# Mutating a helical minibinder against a Bdellovibrionales ankyrin repeat domain-containing protein

The starting design is a 69-residue minibinder that lays two helices against its target, an ankyrin repeat domain-containing protein from Bdellovibrionales. All structures and effects on binding described here are computed, and none has been checked by experiment.

Target sequence, possibly a single domain of the protein: MLKGFNSDVEFDGRTYHVQTEDWGQRNPFLVSRVFLHGAVLRTLKTSYTDVLPEALAKDKQALHLAMELQHQKILDLLLSGKLVN

Starting binder: MNSLIKFLIFAFEALKKSGNSKKEFEKFYKFLKLFNRYAEKQSKYEGIPSELEQFIKDVEKYYKKLKKQ

A model of the two together, with the target as the first chain:
């Protein structure tokens, strides 16, 4: 289970919290959640093998890169106004 | 050579040795492109995108030669 990412982002006068977690090999998903005022607005759940070759899905360095990329994708969508309409 | 680039090259060679399918190499290629696009925006990865450009082209050439079966 890898250490996750947390970011606070201001958009359109609101402060969002974005969290991305690794659920570990027994539940092989990278899960991002977007919060506003403590409420979950969006959840993105991505399996390891949706983004990585199966042979790399157990590699900690590959998974950490995948998690960072997913986190950044959510931040970009939020800041572009495409995540919360 | 940056240690991250060495890791990615090693991963590619390991994928070749273990007999992965064209689809698995396509996933690796797409992952590399996504990382490179992200790295272009990050100061901590300065220089990395230019070093990876040729490697990404080599990976593309490799997997496009593979047959689906």
């Amino acid at each position: 289970m890898l250490k996750g990412f947390n970011s606070d982002v201001e958009f359109d006068g609101r402060t969002y919290h974005v969290q991305t977690e690794d659920w570990g090999q027994r539940n092989p998903f990278l899960v991002s959640r977007v919060f506003l005022h403590g409420a979950v607005l969006r959840t993105l759940k991505t399996s390891y093998t949706d983004v990585l070759p199966e042979a790399l899905a157990k590699d900690k360095q590959a998974l950490h890169l995948a998690m960072e990329l997913q986190h950044q994708k959510i931040l970009d969508l939020l800041l572009s106004g495409k995540l919360v309409n | 050579m940056n240690s991250l680039i060495k890791f990615l090259i090693f991963a590619f060679e390991a994928l070749k040795k273990s007999g992965n399918s064209k689809k698995e190499f396509e996933k690796f290629y797409k992952f590399l492109k996504l990382f490179n696009r992200y790295a272009e925006k990050q100061s901590k990865y300065e220089g990395i995108p230019s070093e990876l450009e040729q490697f990404i082209k080599d990976v593309e050439k490799y997997y496009k030669k593979l047959k689906k079966q």

The site is mostly helical, with a nonpolar patch formed by target Leu52, Pro53, Leu56, Ala62, Leu65, Ala66 and Leu69. The binder's first helix brings Leu4, Phe7, Ala11 and Leu15 to this surface, and its second brings Phe28, Phe31, Leu34 and Phe35. At one end, binder Glu24 and Lys27 hydrogen-bond to the target backbone. At the other, binder Tyr38, Lys44 and Tyr45 gather around target Glu68, while Lys41 pairs with target Asp76.

## Trial 1: A11W

Binder Ala11, in the first helix, rests against target Leu56. Introduced into this binder, A11W is predicted to be a major setback for binding, and the starting design remains the running best. The variant finds no reliable placement on the target. An indole ring is probably too bulky for a space that a methyl group occupies.

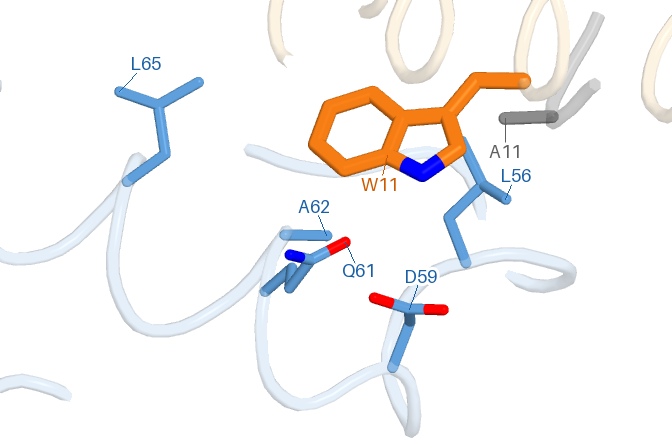
A11W beside target Leu56, Asp59, Gln61, Ala62 and Leu65, with the old side chain gray, the new one orange and target residues blue. These views use one predicted model apiece and draw its polar contacts as dashes; the discussion ignores those that don't recur across predictions.

## Trial 2: L4T

Leu4, near the start of the binder's first helix, touches target Leu65. The L4T variant's predicted affinity increases, and it becomes the running best. Threonine still meets Leu65, so the contacts do not explain the gain. A smaller, more polar residue may simply suit this edge of the interface.

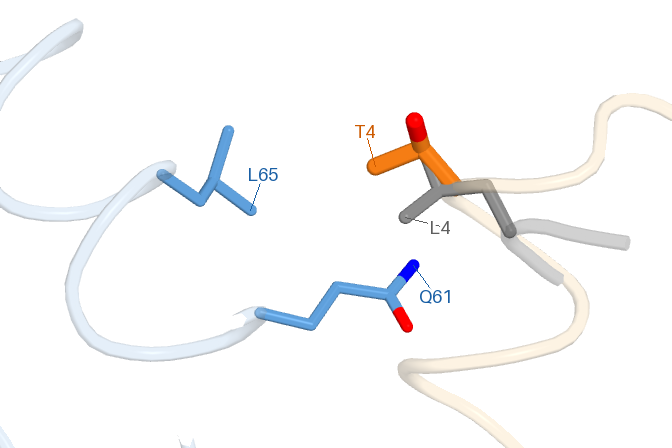
L4T with target Gln61 and Leu65.

## Trial 3: K41R

Lys41, in the binder's second helix, forms a salt bridge with target Asp76. In the models, K41R seems not to matter for binding, and lysine stays. Arginine makes the same bridge, suggesting that either positive group serves.

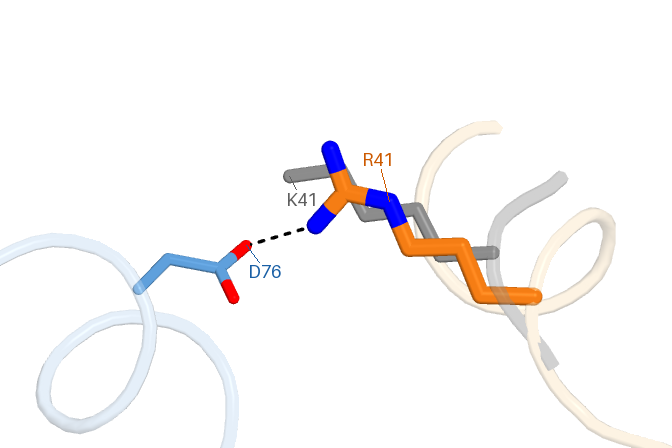
K41R with target Asp76.

## Trial 4: F28Y

Binder Phe28, in the second helix, lies against target Pro53 and Leu56. Judged against the running best, the F28Y variant's modeled hold is neither firmer nor looser, so phenylalanine is kept. Tyrosine covers the same residues. The ring apparently does the work, and the hydroxyl finds no partner on the target.

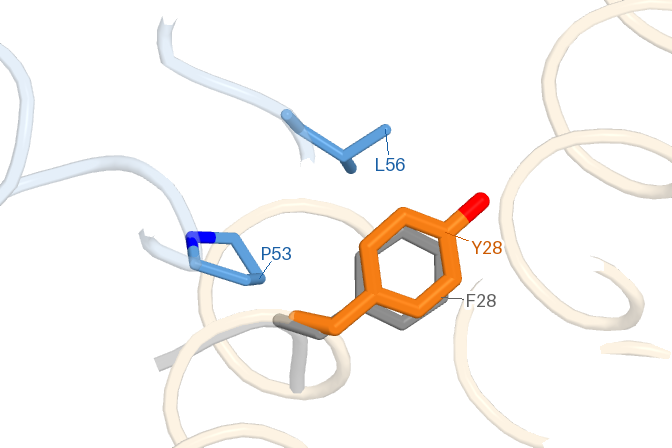
F28Y with target Pro53 and Leu56.

## Trial 5: E24Y and L34W

Both mutations fall in the binder's second helix. Glu24 touches target Pro53 and hydrogen-bonds to the backbone of Glu54, despite lying near that residue's negative charge. Leu34 touches target Leu69.

By prediction, the pair probably impairs binding severely, and it is dropped. No dependable pose emerges, and this trial alone cannot say which mutation is responsible.

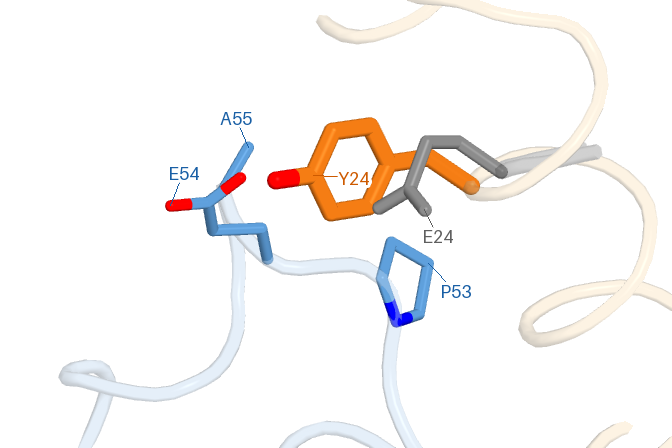
E24Y near target Pro53, Glu54 and Ala55, with the variant overlaid on the earlier design's pose.

## Trial 6: E24L

This mutation puts a nonpolar side chain in place of binder Glu24, the residue beside target Pro53 and Glu54. On its own, E24L is a large computed setback for binding, and glutamate stays. Again the binder has no convincing position on the target. Leucine removes the like-charge pairing but has no side-chain group for hydrogen bonding, so the bond to the Glu54 backbone may be worth more than the repulsion costs.

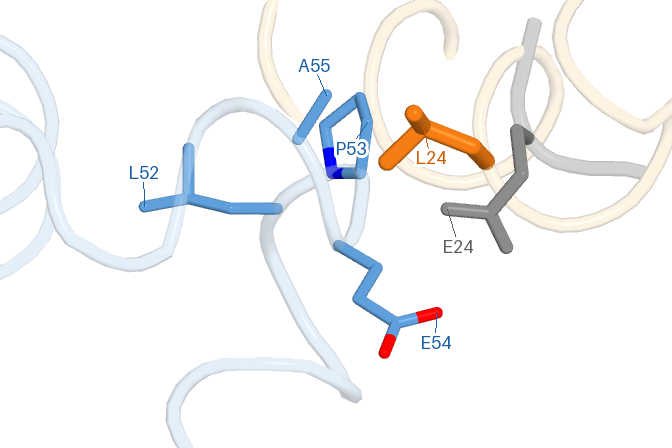
E24L, superposed on the earlier design's pose, with target Leu52, Pro53, Glu54 and Ala55.

## Trial 7: F31Y

Binder Phe31 sits in the middle of the nonpolar patch, among target Leu52, Leu65, Ala66 and Leu69. The F31Y variant's predicted affinity decreases, and it is set aside. Tyrosine keeps those contacts and even adds a hydrogen bond to the backbone of target Ala62. That bond probably fails to repay the cost of stripping water from a hydroxyl and fitting it into a greasy pocket.

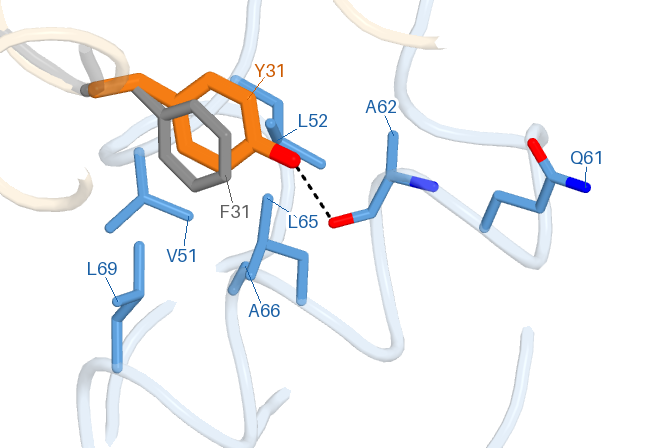
F31Y among target Val51, Leu52, Gln61, Ala62, Leu65, Ala66 and Leu69.

## Trial 8: F31V and L34Y

Here binder Phe31 in the central pocket changes along with Leu34, which rests on target Leu69 one helical turn away. The combination seems to hurt modeled binding badly and is not kept.

Val31 only grazes target Val51, Leu52, Leu65 and Leu69, while Tyr34 lies against target Lys73. Elsewhere, binder Phe28 loses Leu56, Phe35 loses Leu65, and Lys44 loses its bridge to Glu68. An underfilled pocket could unsettle the whole helix, though the two mutations' effects cannot be separated.

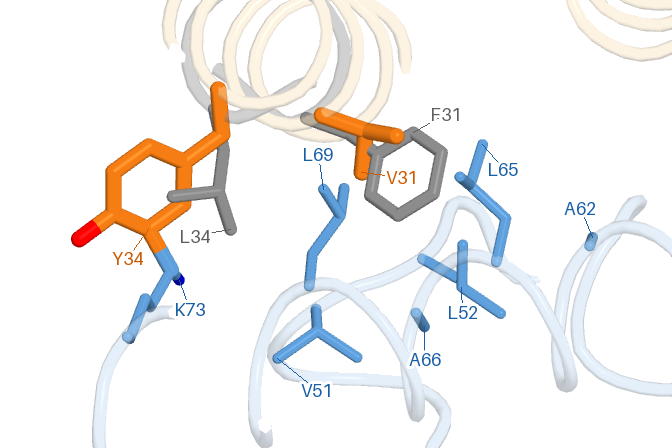
F31V and L34Y with target Val51, Leu52, Ala62, Leu65, Ala66, Leu69 and Lys73.

## Trial 9: F31A

F31A trims the binder's ring between target Leu52, Leu65, Ala66 and Leu69 to a methyl group. Against the running best, the variant's predicted hold is far looser, so Phe31 remains. The modeling yields no trustworthy complex. With nothing else changed, this points to the ring as a main anchor.

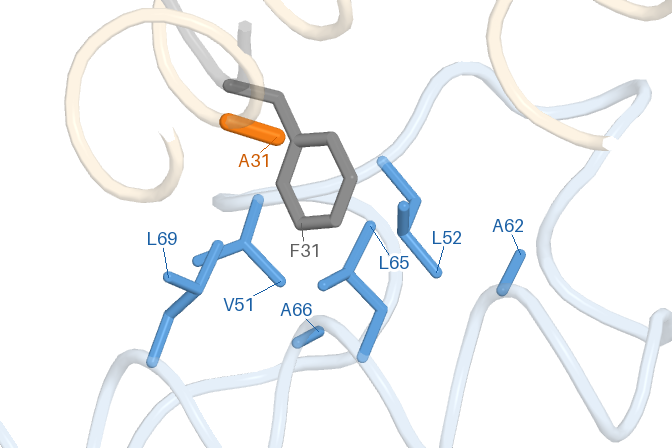
F31A with target Val51, Leu52, Ala62, Leu65, Ala66 and Leu69.

## Trial 10: F7A

Phe7, in the binder's first helix, lies across target Asp59, Gln61 and Ala62. F7A is expected to impair binding greatly and is discarded. Alanine just brushes Gln61, and the distant bridge from binder Lys41 to target Asp76 disappears too. The broad ring probably helps seat the whole binder, even though its neighbors are partly polar.

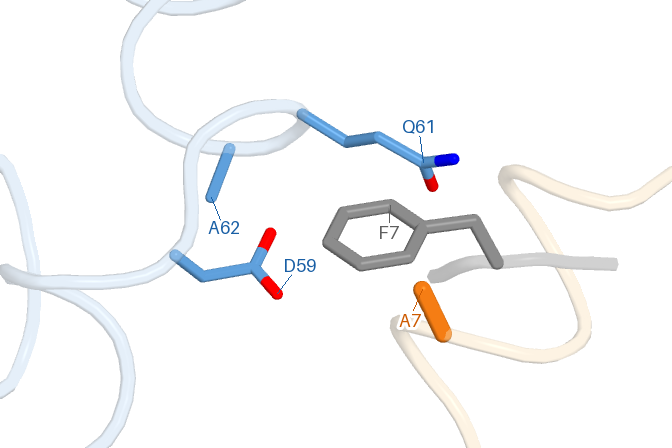
F7A with target Asp59, Gln61 and Ala62.

## Trial 11: A14N and L34W

Ala14, in the binder's first helix, has no consistent contact with the target, while Leu34 touches target Leu69. Introduced together, A14N and L34W are a predicted improvement for binding, and both join L4T in the running best.

Asn14 makes no lasting contact either. Trp34 keeps Leu69 and extends to target Val51, Gln70 and Lys73, a rim where a broad indole can cover both nonpolar and polar side chains. That is a plausible source of the gain, but neither mutation is tested alone. Since Trp34 is accommodated here, E24Y becomes the likelier cause of the loss in trial 5.

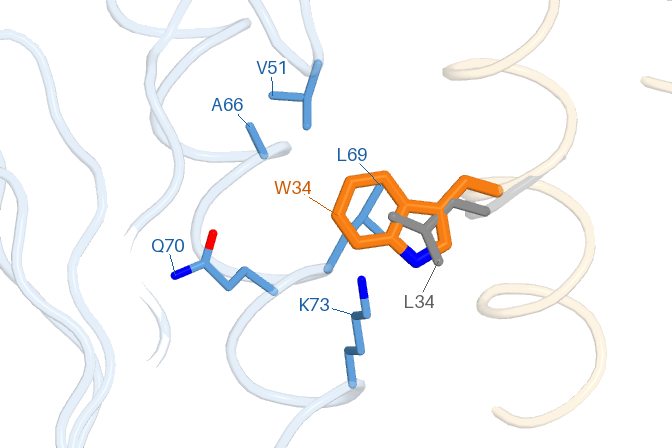
L34W with target Val51, Ala66, Leu69, Gln70 and Lys73.

## Trial 12: F31L and Y38L

Two aromatic residues of the binder's second helix become leucine. Phe31 fills the central pocket, and Tyr38 lies along target Glu68, Leu69 and Gln72, hydrogen-bonding to Glu68. The variant's computed affinity decreases, leaving the running best unchanged.

Leu31 holds only Leu52 and Leu69, and Leu38 keeps its neighbors without the hydrogen bond. Binder Lys44 and Tyr45 also let go of Glu68, and Trp34 loses Val51, although binder Thr4 and Leu8 now make steady contact with Leu65. Both poorer pocket filling and the lost polar network could contribute.

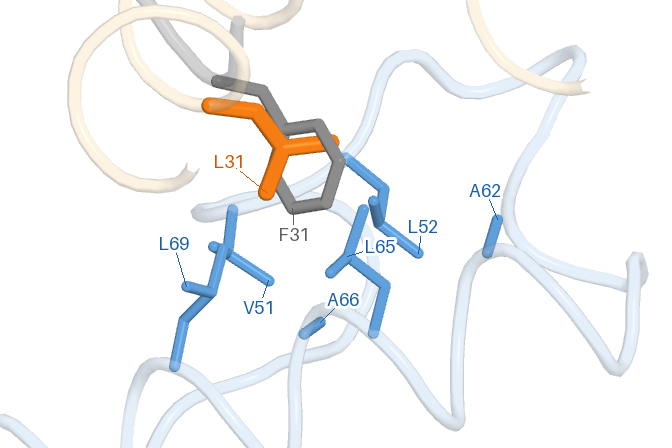
F31L with target Val51, Leu52, Ala62, Leu65, Ala66 and Leu69.

## Trial 13: A11W

Binder Ala11, still against target Leu56, is changed to tryptophan in the design that now carries Thr4, Asn14 and Trp34. In the models, A11W seems to hurt binding greatly, and alanine stays. This time there is a pose, with Trp11 touching target Leu52 as well as Leu56. The extra contact probably comes with crowding, consistent with trial 1.

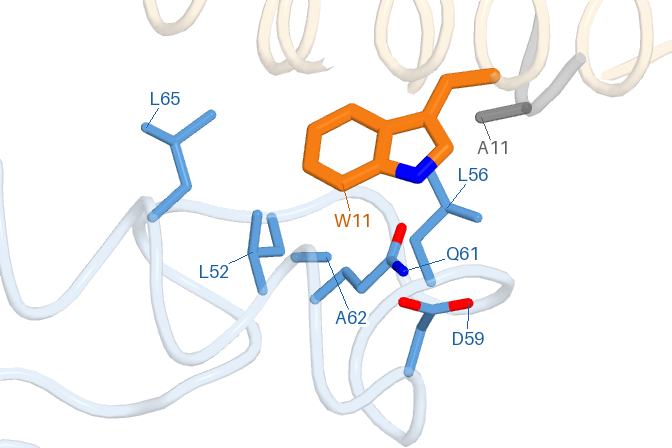
A11W with target Leu52, Leu56, Asp59, Gln61, Ala62 and Leu65.

## Trial 14: F31L

Binder Phe31, between target Leu52, Leu65, Ala66 and Leu69, now becomes leucine with Tyr38 left intact. Judged against the running best, the variant's predicted hold is looser, and it is not adopted.

Leucine reaches the same pocket residues, and binder Thr4 and Leu8 again gain Leu65. However, Trp34 loses target Val51 and Gln70, and Phe35 loses Leu69. The binder seems to shift around the smaller side chain. F31L alone is thus enough for a loss, leaving the cost of Y38L in trial 12 uncertain.

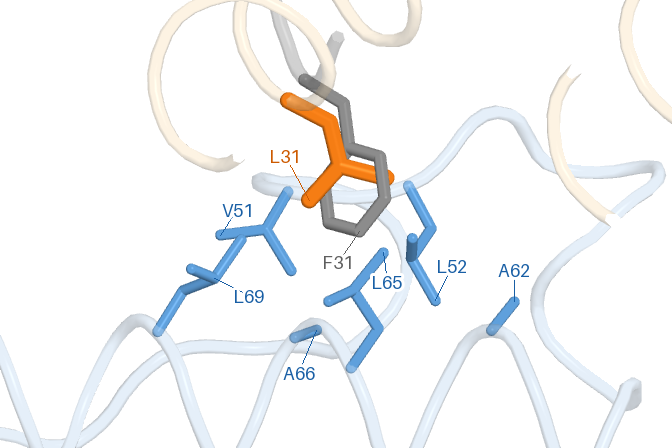
F31L and the surrounding target residues Val51, Leu52, Ala62, Leu65, Ala66 and Leu69.

## Trial 15: K41R

Binder Lys41 still bridges to target Asp76 in the running best. K41R probably makes no difference to predicted binding, and lysine is retained. Arginine preserves the bridge, as in trial 3, and its guanidinium group offers no evident advantage.

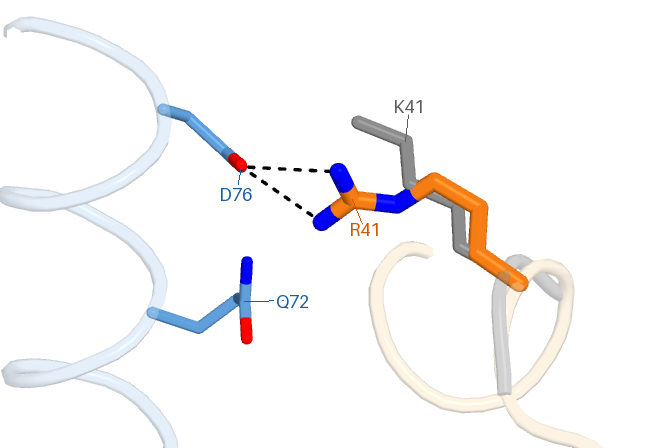
K41R with target Gln72 and Asp76.

## Trial 16: N20I and E24G

Asn20, in the loop between the binder's first two helices, only skims target Ala55. Glu24 touches target Pro53 and bonds to the Glu54 backbone. Together, N20I and E24G are a severe predicted setback for binding, and neither is carried forward.

No credible pose is found. Glycine removes the side chain and may loosen the helix, which fits the other losses at position 24, but N20I could share the blame.

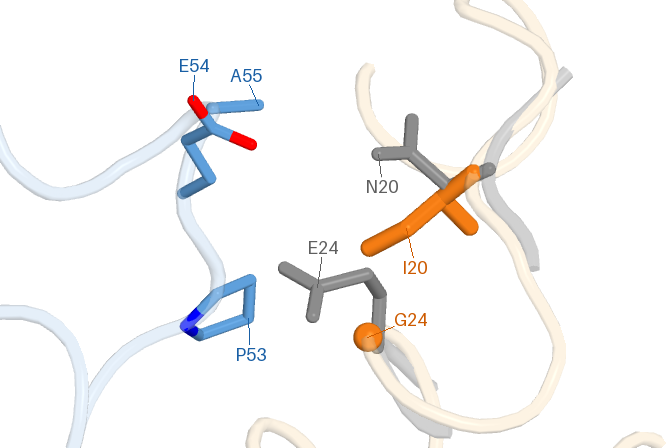
E24G and N20I, overlaid on the earlier design's pose, with target Pro53, Glu54 and Ala55.

## The best design

The overall best comes from trial 11. It carries L4T, A14N and L34W and is predicted to bind better than the start, with a confidently modeled interface.

Its sequence: MNSTIKFLIFAFENLKKSGNSKKEFEKFYKFLKWFNRYAEKQSKYEGIPSELEQFIKDVEKYYKKLKKQ

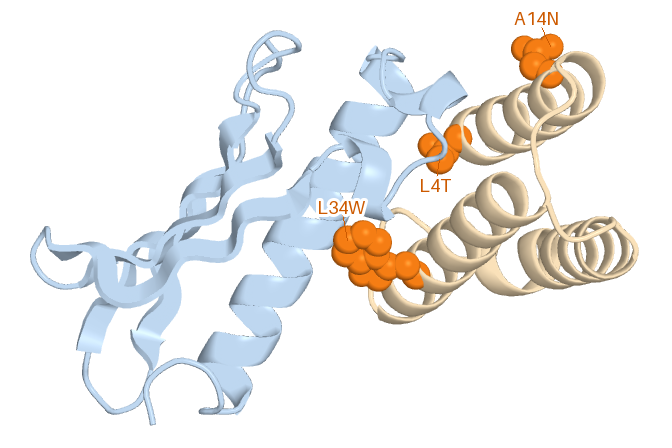
The whole final complex, with the target pale blue, the binder pale orange and side chains that differ from the start as orange spheres.

## What this target wants from a binder

The predictions favor phenylalanine at binder position 31, filling the pocket of target Leu52, Leu65, Ala66 and Leu69. Smaller residues and tyrosine all fare worse. They also favor keeping the Phe7 ring over target Asp59, Gln61 and Ala62, and a small residue at 11 against Leu56. Phenylalanine and tyrosine serve equally at 28. At the rim, the models prefer threonine to leucine at 4, and tryptophan at 34 in company with Asn14.

Among polar contacts, the predictions favor Glu24 at the target's Glu54 backbone despite the nearby like charge, and accept lysine or arginine at 41 opposite Asp76. The best design also keeps Tyr38, Lys44 and Tyr45 around target Glu68, along with the contacts of Leu15, Lys27 and Phe35, though none of these is tested singly.

The models argue against crowding position 11, hollowing out 7 or 31, burying a hydroxyl in the central pocket, and giving up Glu24 merely to relieve a charge repulsion.